The surface that the binder covered was mostly helical, a strip of nonpolar side chains bordered by charged groups, with a loop at one end. It belonged to poly(A) polymerase from Oscillospiraceae, and the sequence used may represent one domain of the enzyme.

Target sequence: MKLYHFTVGELAALMERVKGNVALIMEDGVAFAINSKLSQLYALRMLMNQSPDGYLSPELRVEDPKDRELILSYLMQRCSRVSGWAS

Starting minibinder, 93 residues: NKDEQRLAFFKLILKILLSILEDLDKNDNDDDEDYKQFIKLIKALIKFIKSIFKLLDKSDSDTKKKILDISYPVVNDSLKFIESEFSKIEKKQ

This is the structural model for those sequences.
């Protein structure tokens, strides 16, 4: 699943709520497992280096269906805020 | 906004590094010299990031931008080095 234009704080907060396995899908299609705090540092560094403006757009493989539902729910709420009823 | 995201990146990196040190204190690995060196590297980067924050606190917005432009590649390279040293600990290199 692809996330778009996340702040560092948004991505960090969302990943704290995820309980199952997550992998970062690299540009060559290879999955990098995010299974430790050190691998989180690696993934964050890679995402920041690929971003021209510092906003993050990771492609994730989320293995737990409950985590996928949590992320989709967050994306729907985020989309509602962007569509302007808070602005 | 690039500067704001780089600052947020440093704050998150610092938080994660401190958490890693806390976990390592719970796991007594006195037998592994490479593990001790890894801890020293993490502590050095934490100290460096904290010194960056002290400089930023003393600085106007133009100076803050210069500090972030200089420090970002150093922090990035330091993380890359730590990642490489961790690979040696896994004994798969």
């Amino acid at each position: 699943m692809k996330l778009y234009h996340f702040t560092v704080g948004e991505l960090a907060a969302l990943m704290e709520r995820v309980k199952g396995n997550v992998a970062l899908i690299m540009e060559d299609g290879v999955a990098f497992a995010i299974n430790s705090k050190l691998s989180q540092l690696y993934a964050l560094r890679m995402l920041m280096n690929q971003s021209p403006d510092g906003y993050l757009s990771p492609e994730l493989r989320v293995e737990d269906p409950k985590d996928r539902e949590l992320i989709l729910s967050y994306l729907m709420q985020r989309c509602s805020r962007v569509s302007g009823w808070a602005s | 906004n690039k500067d704001e995201q780089r600052l947020a990146f440093f704050k998150l990196i610092l938080k994660i590094l401190l958490s890693i040190l806390e976990d390592l204190d719970k796991n007594d690995n006195d037998d592994d010299e490479d593990y001790k060196q890894f801890i020293k590297l993490i502590k050095a980067l934490i100290k460096f990031i904290k010194s960056i924050f002290k400089l930023l606190d003393k600085s106007d917005s133009d100076t803050k931008k210069k500090i972030l432009d200089i420090s970002y590649p150093v922090v990035n390279d330091s993380l890359k080095f730590i990642e490489s040293e961790f690979s040696k600990i896994e004994k798969k290199q």

Binder helix 1 ran from the target loop around D53 past target L44 and L41 to K37, while binder helix 3 lay against target Y42, R45 and N49. All structures and binding effects described here were inferred by computation, not observed. Each step made replacements in the parent sequence, meaning the best binder up to that point.

## Step 1: I13->L and K80->R

Binder I13 rested against target L41 and L44, and binder K80 against target R45. Against the parent sequence, I13->L with K80->R likely lost on predicted binding. No reliable placement emerged for the variant. Leucine may have fitted the nonpolar patch poorly, or arginine may have crowded the like-charged target R45.

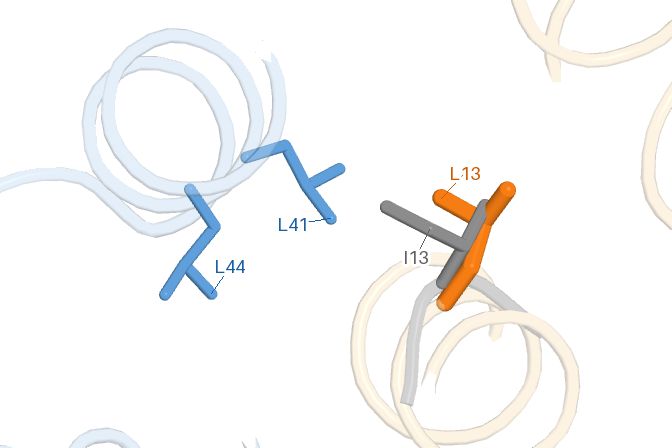
Binder I13->L beside target L41 and L44, with the old side chain gray, the new one orange and target residues blue. Throughout, dashed lines are the polar contacts of just the one model drawn; some don't hold up in repeat predictions, and the text doesn't count them.

## Step 2: K2->I and F38->Y

Binder K2 lay against target D53, while binder F38 grazed target L38. Predicted binding under K2->I and F38->Y was roughly preserved, and the parent sequence stayed. Both new residues made the same contacts as the old, suggesting that position 2 did not need a positive charge.

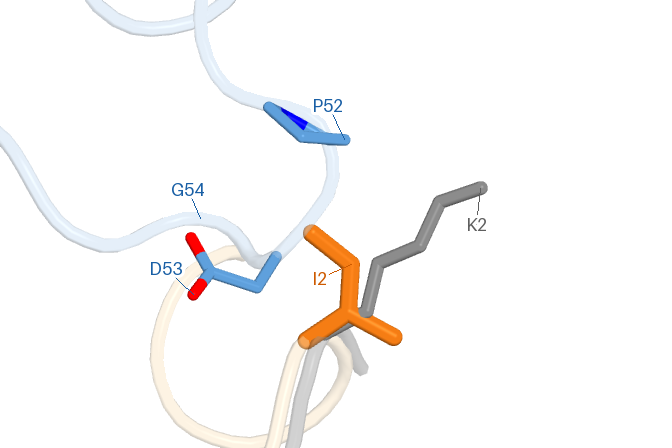
Binder K2->I beside target P52, D53 and G54.

## Step 3: K15->I and D23->E

Binder K15 and D23 formed salt bridges with target E16 and K37, respectively. Bearing K15->I and D23->E, the binder was predicted to bind far less strongly. Its position on the target was uncertain. Removing one charge and extending the reach of another may have disturbed those pairings, though neither replacement was tested alone.

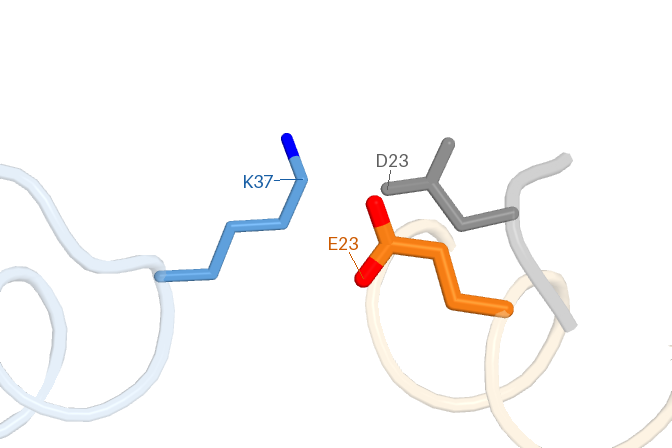
Binder D23->E beside target K37.

## Step 4: Q5->V and F9->V

Binder Q5 touched target T7, G54 and Y55 and hydrogen-bonded to the target V8 backbone; binder F9 covered target L44, R45 and M48. Against the parent sequence, Q5->V with F9->V likely lost on modelled binding. No dependable complex resulted. Valine was plausibly too short to cover the surface beneath the ring.

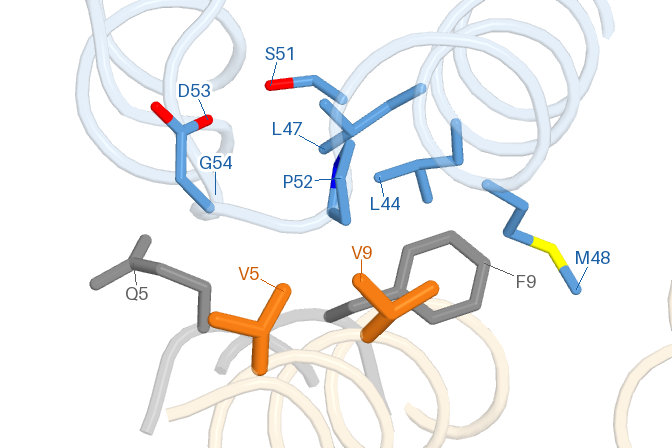
Binder Q5->V and F9->V near target L44, M48 and G54.

## Step 5: A8->E and F9->Y

Binder A8 touched target V8, next to binder F9 on target L44, R45 and M48. Computed binding under A8->E and F9->Y was improved, and both entered the parent sequence. Each kept the same partners, so the contacts did not explain the gain. Tyrosine retained the broad ring, and the added polar groups may have suited the interface rim.

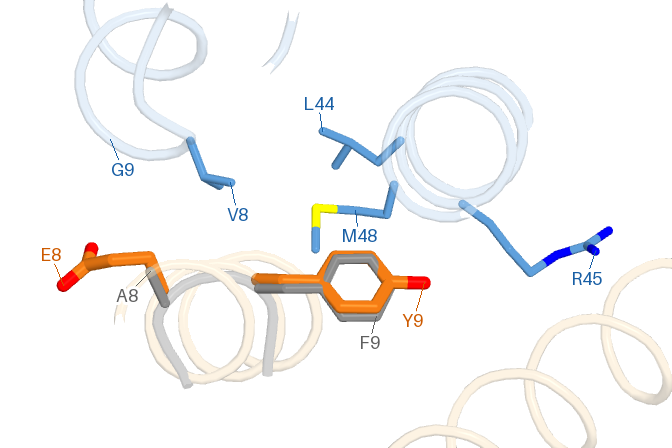
Binder F9->Y and A8->E near target V8, L44, R45 and M48.

## Step 6: L79->F and E83->Q

Binder L79 leaned on target R45, while binder E83 touched target Y42 and formed a salt bridge with that same arginine. Bearing L79->F and E83->Q, the binder was expected to bind less strongly. It could not be placed with confidence. Crowding by the rigid ring and loss of the negative charge were both possible causes.

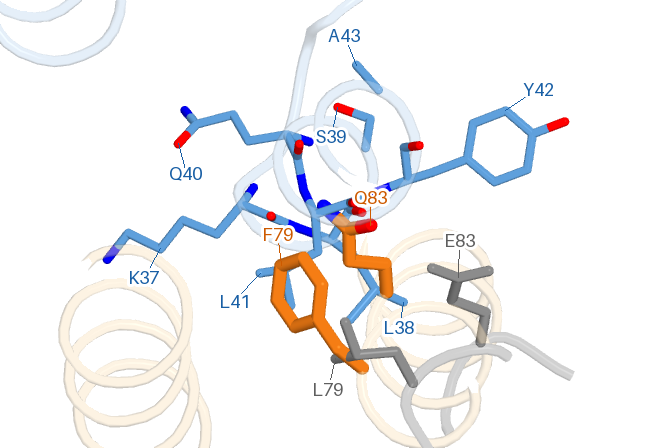
Binder E83->Q and L79->F, overlaid on the parent's pose, near target L38, L41 and Y42.

## Step 7: L17->V and E83->F

Binder L17 only brushed target L41, and binder E83 met target Y42 and R45. Against the parent sequence, L17->V with E83->F likely lost on predicted binding. The valine contacted target L41, and the phenylalanine spread over target M26, L41, Y42 and R45. However, the salt bridge disappeared and the binder shifted, trading contacts at target T7, D53 and Y55 for others. Local packing may have come at the expense of overall fit.

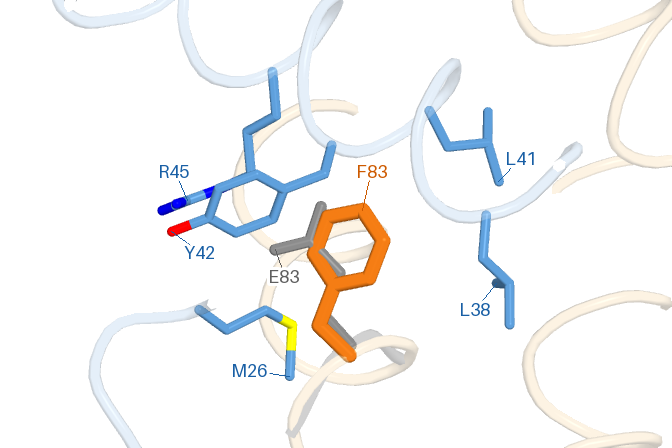
Binder E83->F near target M26, L41, Y42 and R45, with the parent overlaid on the variant's pose.

## Step 8: Q5->A, I20->L and Y72->D

Binder Q5 engaged target T7, V8, G54 and Y55, binder I20 touched target K37, and binder Y72 skimmed target M48 and N49. Modelled binding under these three replacements was impaired. Leucine added target L38, but alanine kept only target G54, and aspartate found no lasting partner. The binder's first two residues also lost contacts, so a looser hold on the loop was a plausible cause.

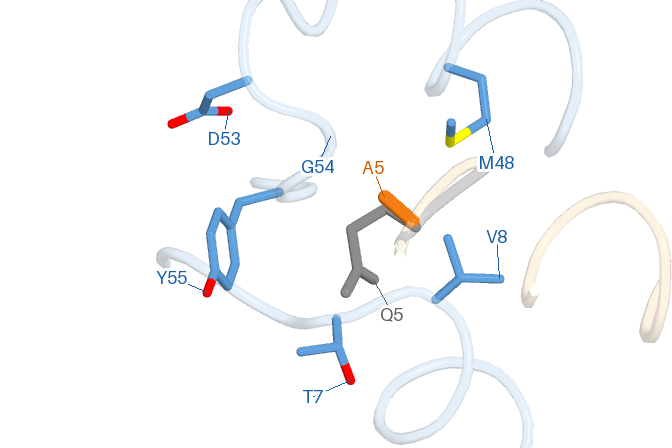
Binder Q5->A near target T7, V8, G54 and Y55.

## Step 9: Y9->V and L12->E

Binder Y9 covered target L44, R45 and M48, and binder L12 sat on target A12 and L44. Bearing Y9->V and L12->E, the binder was predicted to bind much less strongly. No trustworthy arrangement was found. The pair probably stripped cover from a nonpolar patch while introducing a charge that was costly to bury.

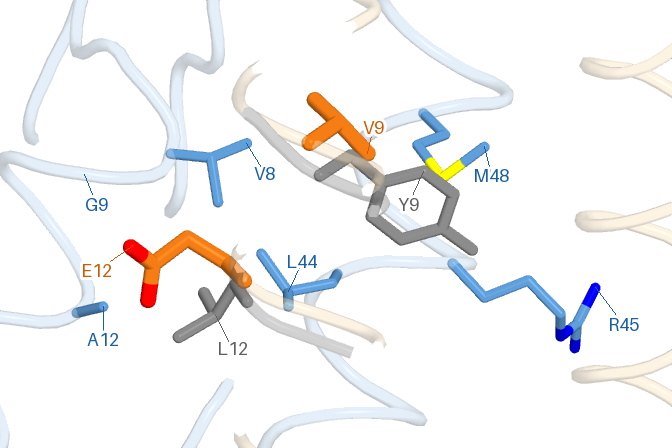
Binder Y9->V and L12->E near target V8, A12, L44 and M48.

## Step 10: D23->E and F48->Y

Binder D23 paired with target K37, whereas binder F48, on helix 2, had no regular target contact. Against the parent sequence, D23->E with F48->Y likely won on computed binding, and both were kept. Neither new residue touched the target steadily, leaving the gain unexplained. The salt bridge thus appeared dispensable, which cast suspicion on K15->I in step 3, although the parent had since changed.

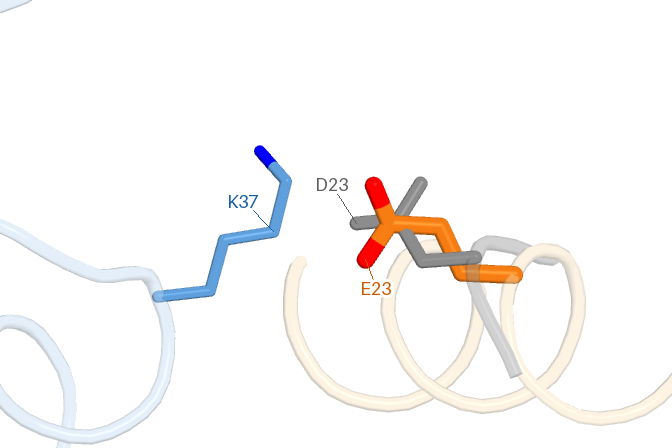
Binder D23->E next to target K37.

## Step 11: R6->K and L79->M

Binder R6 grazed target M48, and binder L79 spanned target L41 and R45. Predicted binding under R6->K and L79->M was impaired. Lysine kept the glancing contact, but methionine held only target L41. Losing the packing against target R45 may have outweighed new contacts between binder K2 and target S51, D53 and G54.

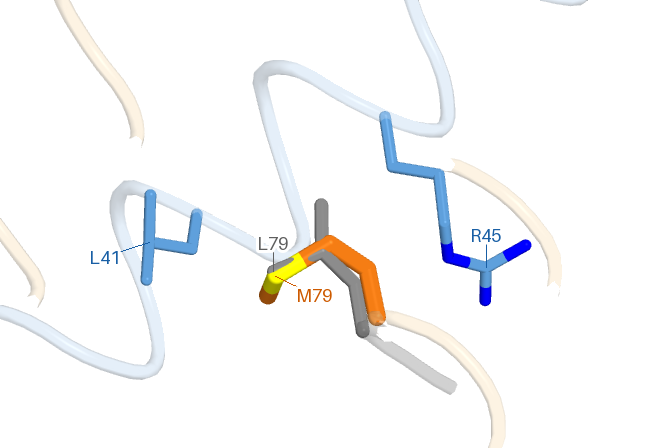
Binder L79->M beside target L41 and R45.

## Step 12: K2->L, L12->V and S87->Q

Binder K2 touched target D53, binder L12 met target V8, A12 and L44, and binder S87 had no consistent target partner. Bearing all three replacements, the binder was predicted to bind more strongly and became the parent sequence.

Leucine stayed on target D53, valine kept target V8 and A12, and glutamine remained unengaged. Binder E8 and Y9 gained target G9 and V8, respectively, while binder N1 and Q5 gave up contacts. The smaller valine may have let the helix settle differently, but its contribution was not isolated.

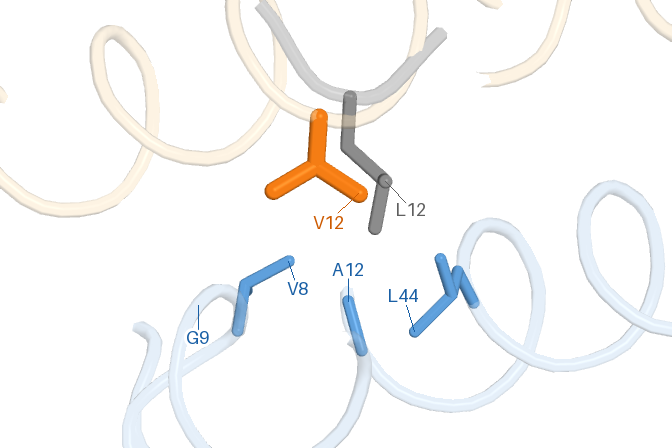
Binder L12->V near target V8, G9, A12 and L44.

## Step 13: L79->I and F86->H

Binder L79 lay across target L41 and R45, and binder F86 against target L38. Against the parent sequence, L79->I with F86->H likely won on modelled binding, and both were carried forward.

Both kept their partners, and histidine added packing and a hydrogen bond to target Y42. Binder I13 gained target L44 and binder Y72 gained target M48. Together these may have outweighed the loss of hydrogen bonds to target N49 and of the salt bridge to target R45.

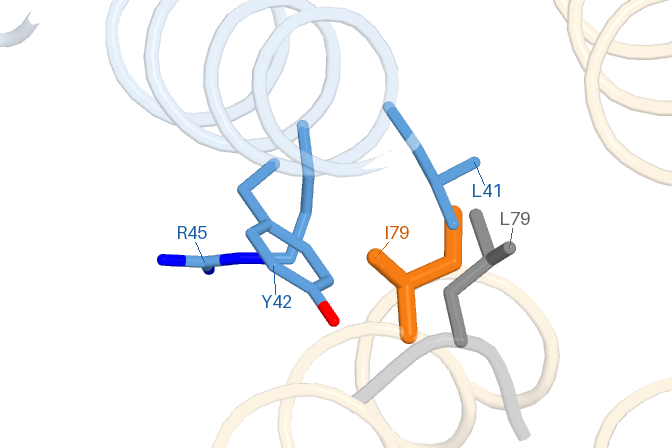
Binder L79->I beside target L41, Y42 and R45.

## Step 14: L2->Y, V12->N and E83->K

Binder L2 touched target D53, binder V12 sat on target V8 and A12, and binder E83 met target Y42. Computed binding under these replacements was severely impaired. The complex could not be modelled reliably. Asparagine may have put an unsatisfied polar group on a nonpolar patch, and lysine may have been repelled by target R45.

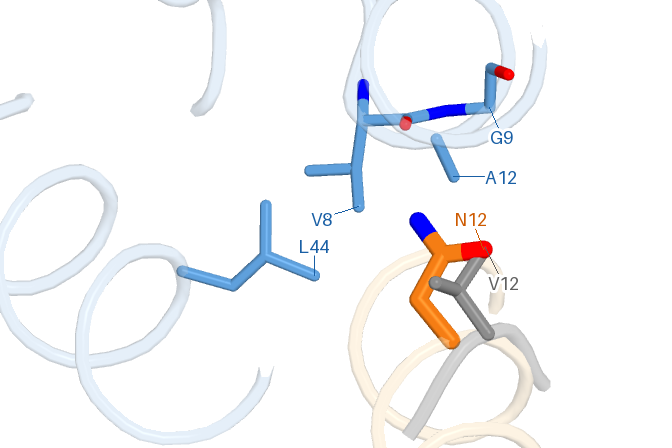
Binder V12->N, overlaid on the parent's pose, near target V8, A12 and L44.

## Step 15: V12->A and E83->D

Binder V12 covered target V8 and A12, and binder E83 rested on target Y42. Bearing the shorter side chains of V12->A and E83->D, the binder was expected to bind less strongly. Aspartate still reached target Y42, but alanine only skimmed its patch, and binder E8 lost its packing on target G9. Underfilling at position 12 was a reasonable explanation, despite a regained salt bridge from binder K15 to target E16.

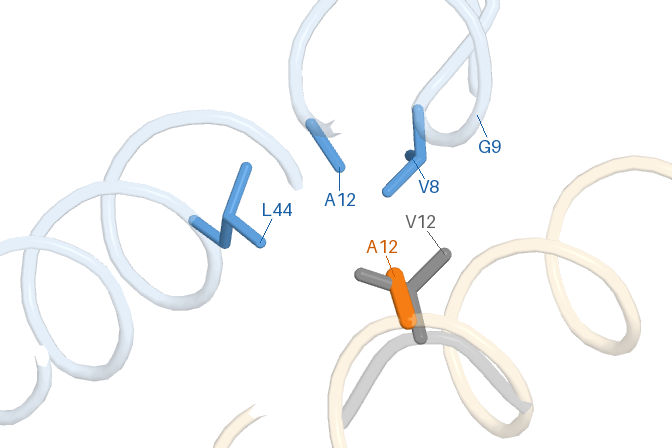
Binder V12->A near target V8, G9, A12 and L44.

## Step 16: Q5->V, I79->A and E83->L

Binder Q5 touched target G54 and hydrogen-bonded to target Y55, binder I79 spanned target L41 and R45, and binder E83 met target Y42. Against the parent sequence, this trio likely lost heavily on predicted binding.

Valine added target M48 but lacked the hydrogen bond, leucine added target L41, and alanine scarcely reached its partners. Binder Y9 and I13 both came away from target L44, and binder L2 from target D53. Weakened central packing probably outweighed the additions, which included hydrogen bonds from binder N76.

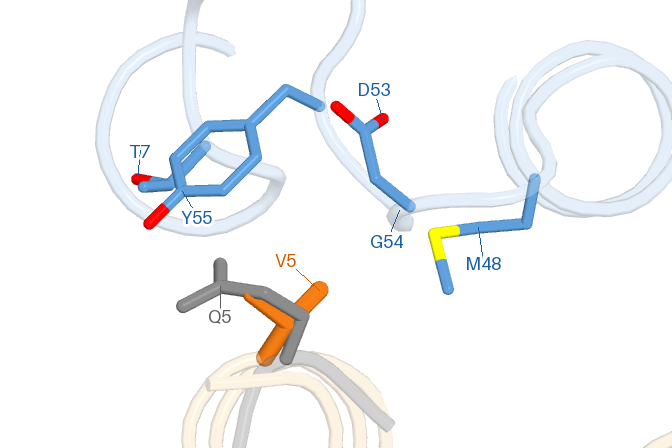
Binder Q5->V near target M48, G54 and Y55.

## Step 17: E8->D and I82->V

Binder E8 hydrogen-bonded to target T7 and the target G9 backbone, while binder I82 brushed target Y42. Modelled binding under E8->D and I82->V was essentially preserved, and neither was adopted. Aspartate bonded to the backbone of target V8 and G9, and valine settled against target Y42. Either acid seemed able to accept hydrogen bonds at the start of this target helix.

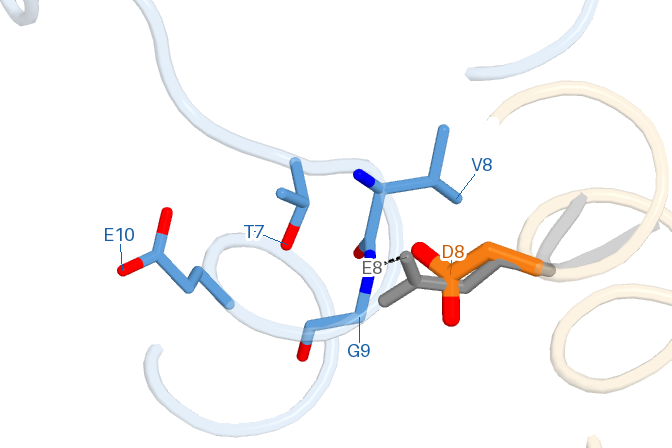
Binder E8->D beside target T7, V8, G9 and E10.

## Step 18: L17->M and K80->E

Binder L17 touched target L41, and binder K80 lay against the similarly charged target R45. Bearing L17->M and K80->E, the binder was predicted to bind with about unchanged strength, so the parent sequence stood. Both kept their partners, but no salt bridge formed, and binder I13 lost target L44. Any relief of repulsion was apparently small or offset.

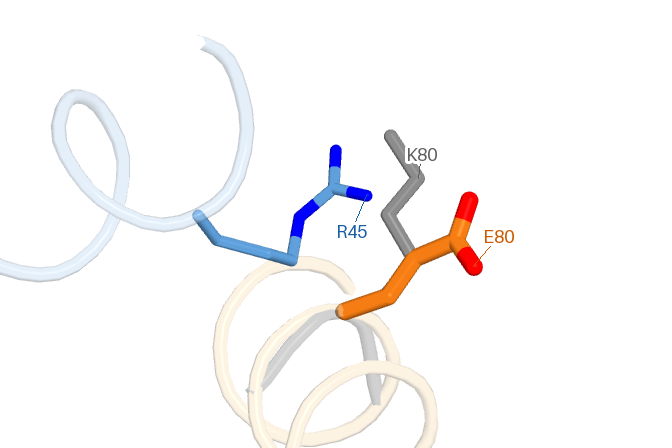
Binder K80->E beside target R45.

## Step 19: L2->I and Q5->L

Binder L2 rested on target D53, and binder Q5 on target G54 and Y55, with a hydrogen bond to the latter. Against the parent sequence, L2->I with Q5->L likely tied on computed binding and was not retained. Isoleucine kept target D53, and leucine contacted target T7, G54 and Y55. Its packing may have compensated for the missing hydrogen bond.

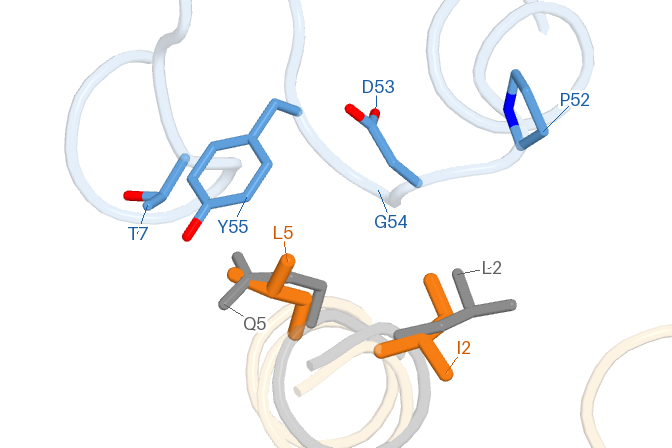
Binder Q5->L and L2->I near target T7, D53, G54 and Y55.

## The resulting design

The best design came from step 13 and was predicted to bind far better than the start. It carried K2->L, A8->E, F9->Y, L12->V, D23->E, F48->Y, L79->I, F86->H and S87->Q.

Final sequence: NLDEQRLEYFKVILKILLSILEELDKNDNDDDEDYKQFIKLIKALIKYIKSIFKLLDKSDSDTKKKILDISYPVVNDSIKFIESEHQKIEKKQ

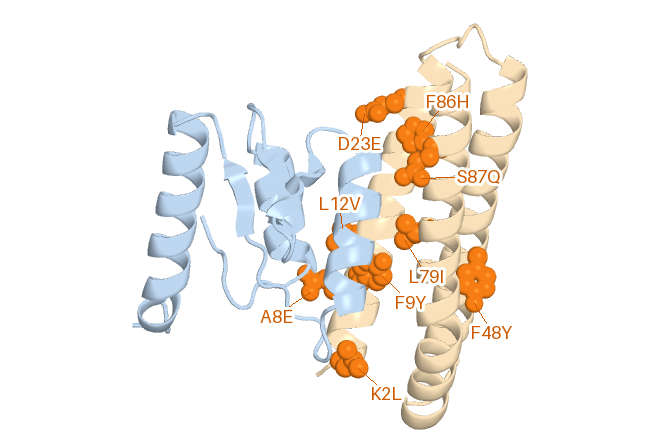
The whole final complex, with the target pale blue, the binder pale orange and side chains that differ from the start as orange spheres.

Because replacements always came in groups, preferences at single positions remained inferences. On binder helix 1, the predictions favored an aromatic ring at 9 over target V8, L44 and M48, and a compact nonpolar residue such as valine at 12. Binder I13, I16, L17 and I20 completed the cover around target L41. Toward the loop, binder position 8 accepted either acid, 5 accepted glutamine or leucine, and 2 needed no charge.

On binder helix 3, the predictions favored isoleucine at 79 against target L41 and R45, with glutamate at 83 and histidine at 86 against target Y42. They disfavored designs that shortened binder position 5 or 9, put alanine or a polar residue at 12, placed alanine, methionine or phenylalanine at 79, or replaced binder K15 or E83. Overall, they favored well-sized nonpolar side chains over the target's central strip, with hydrogen-bonding groups along its edges.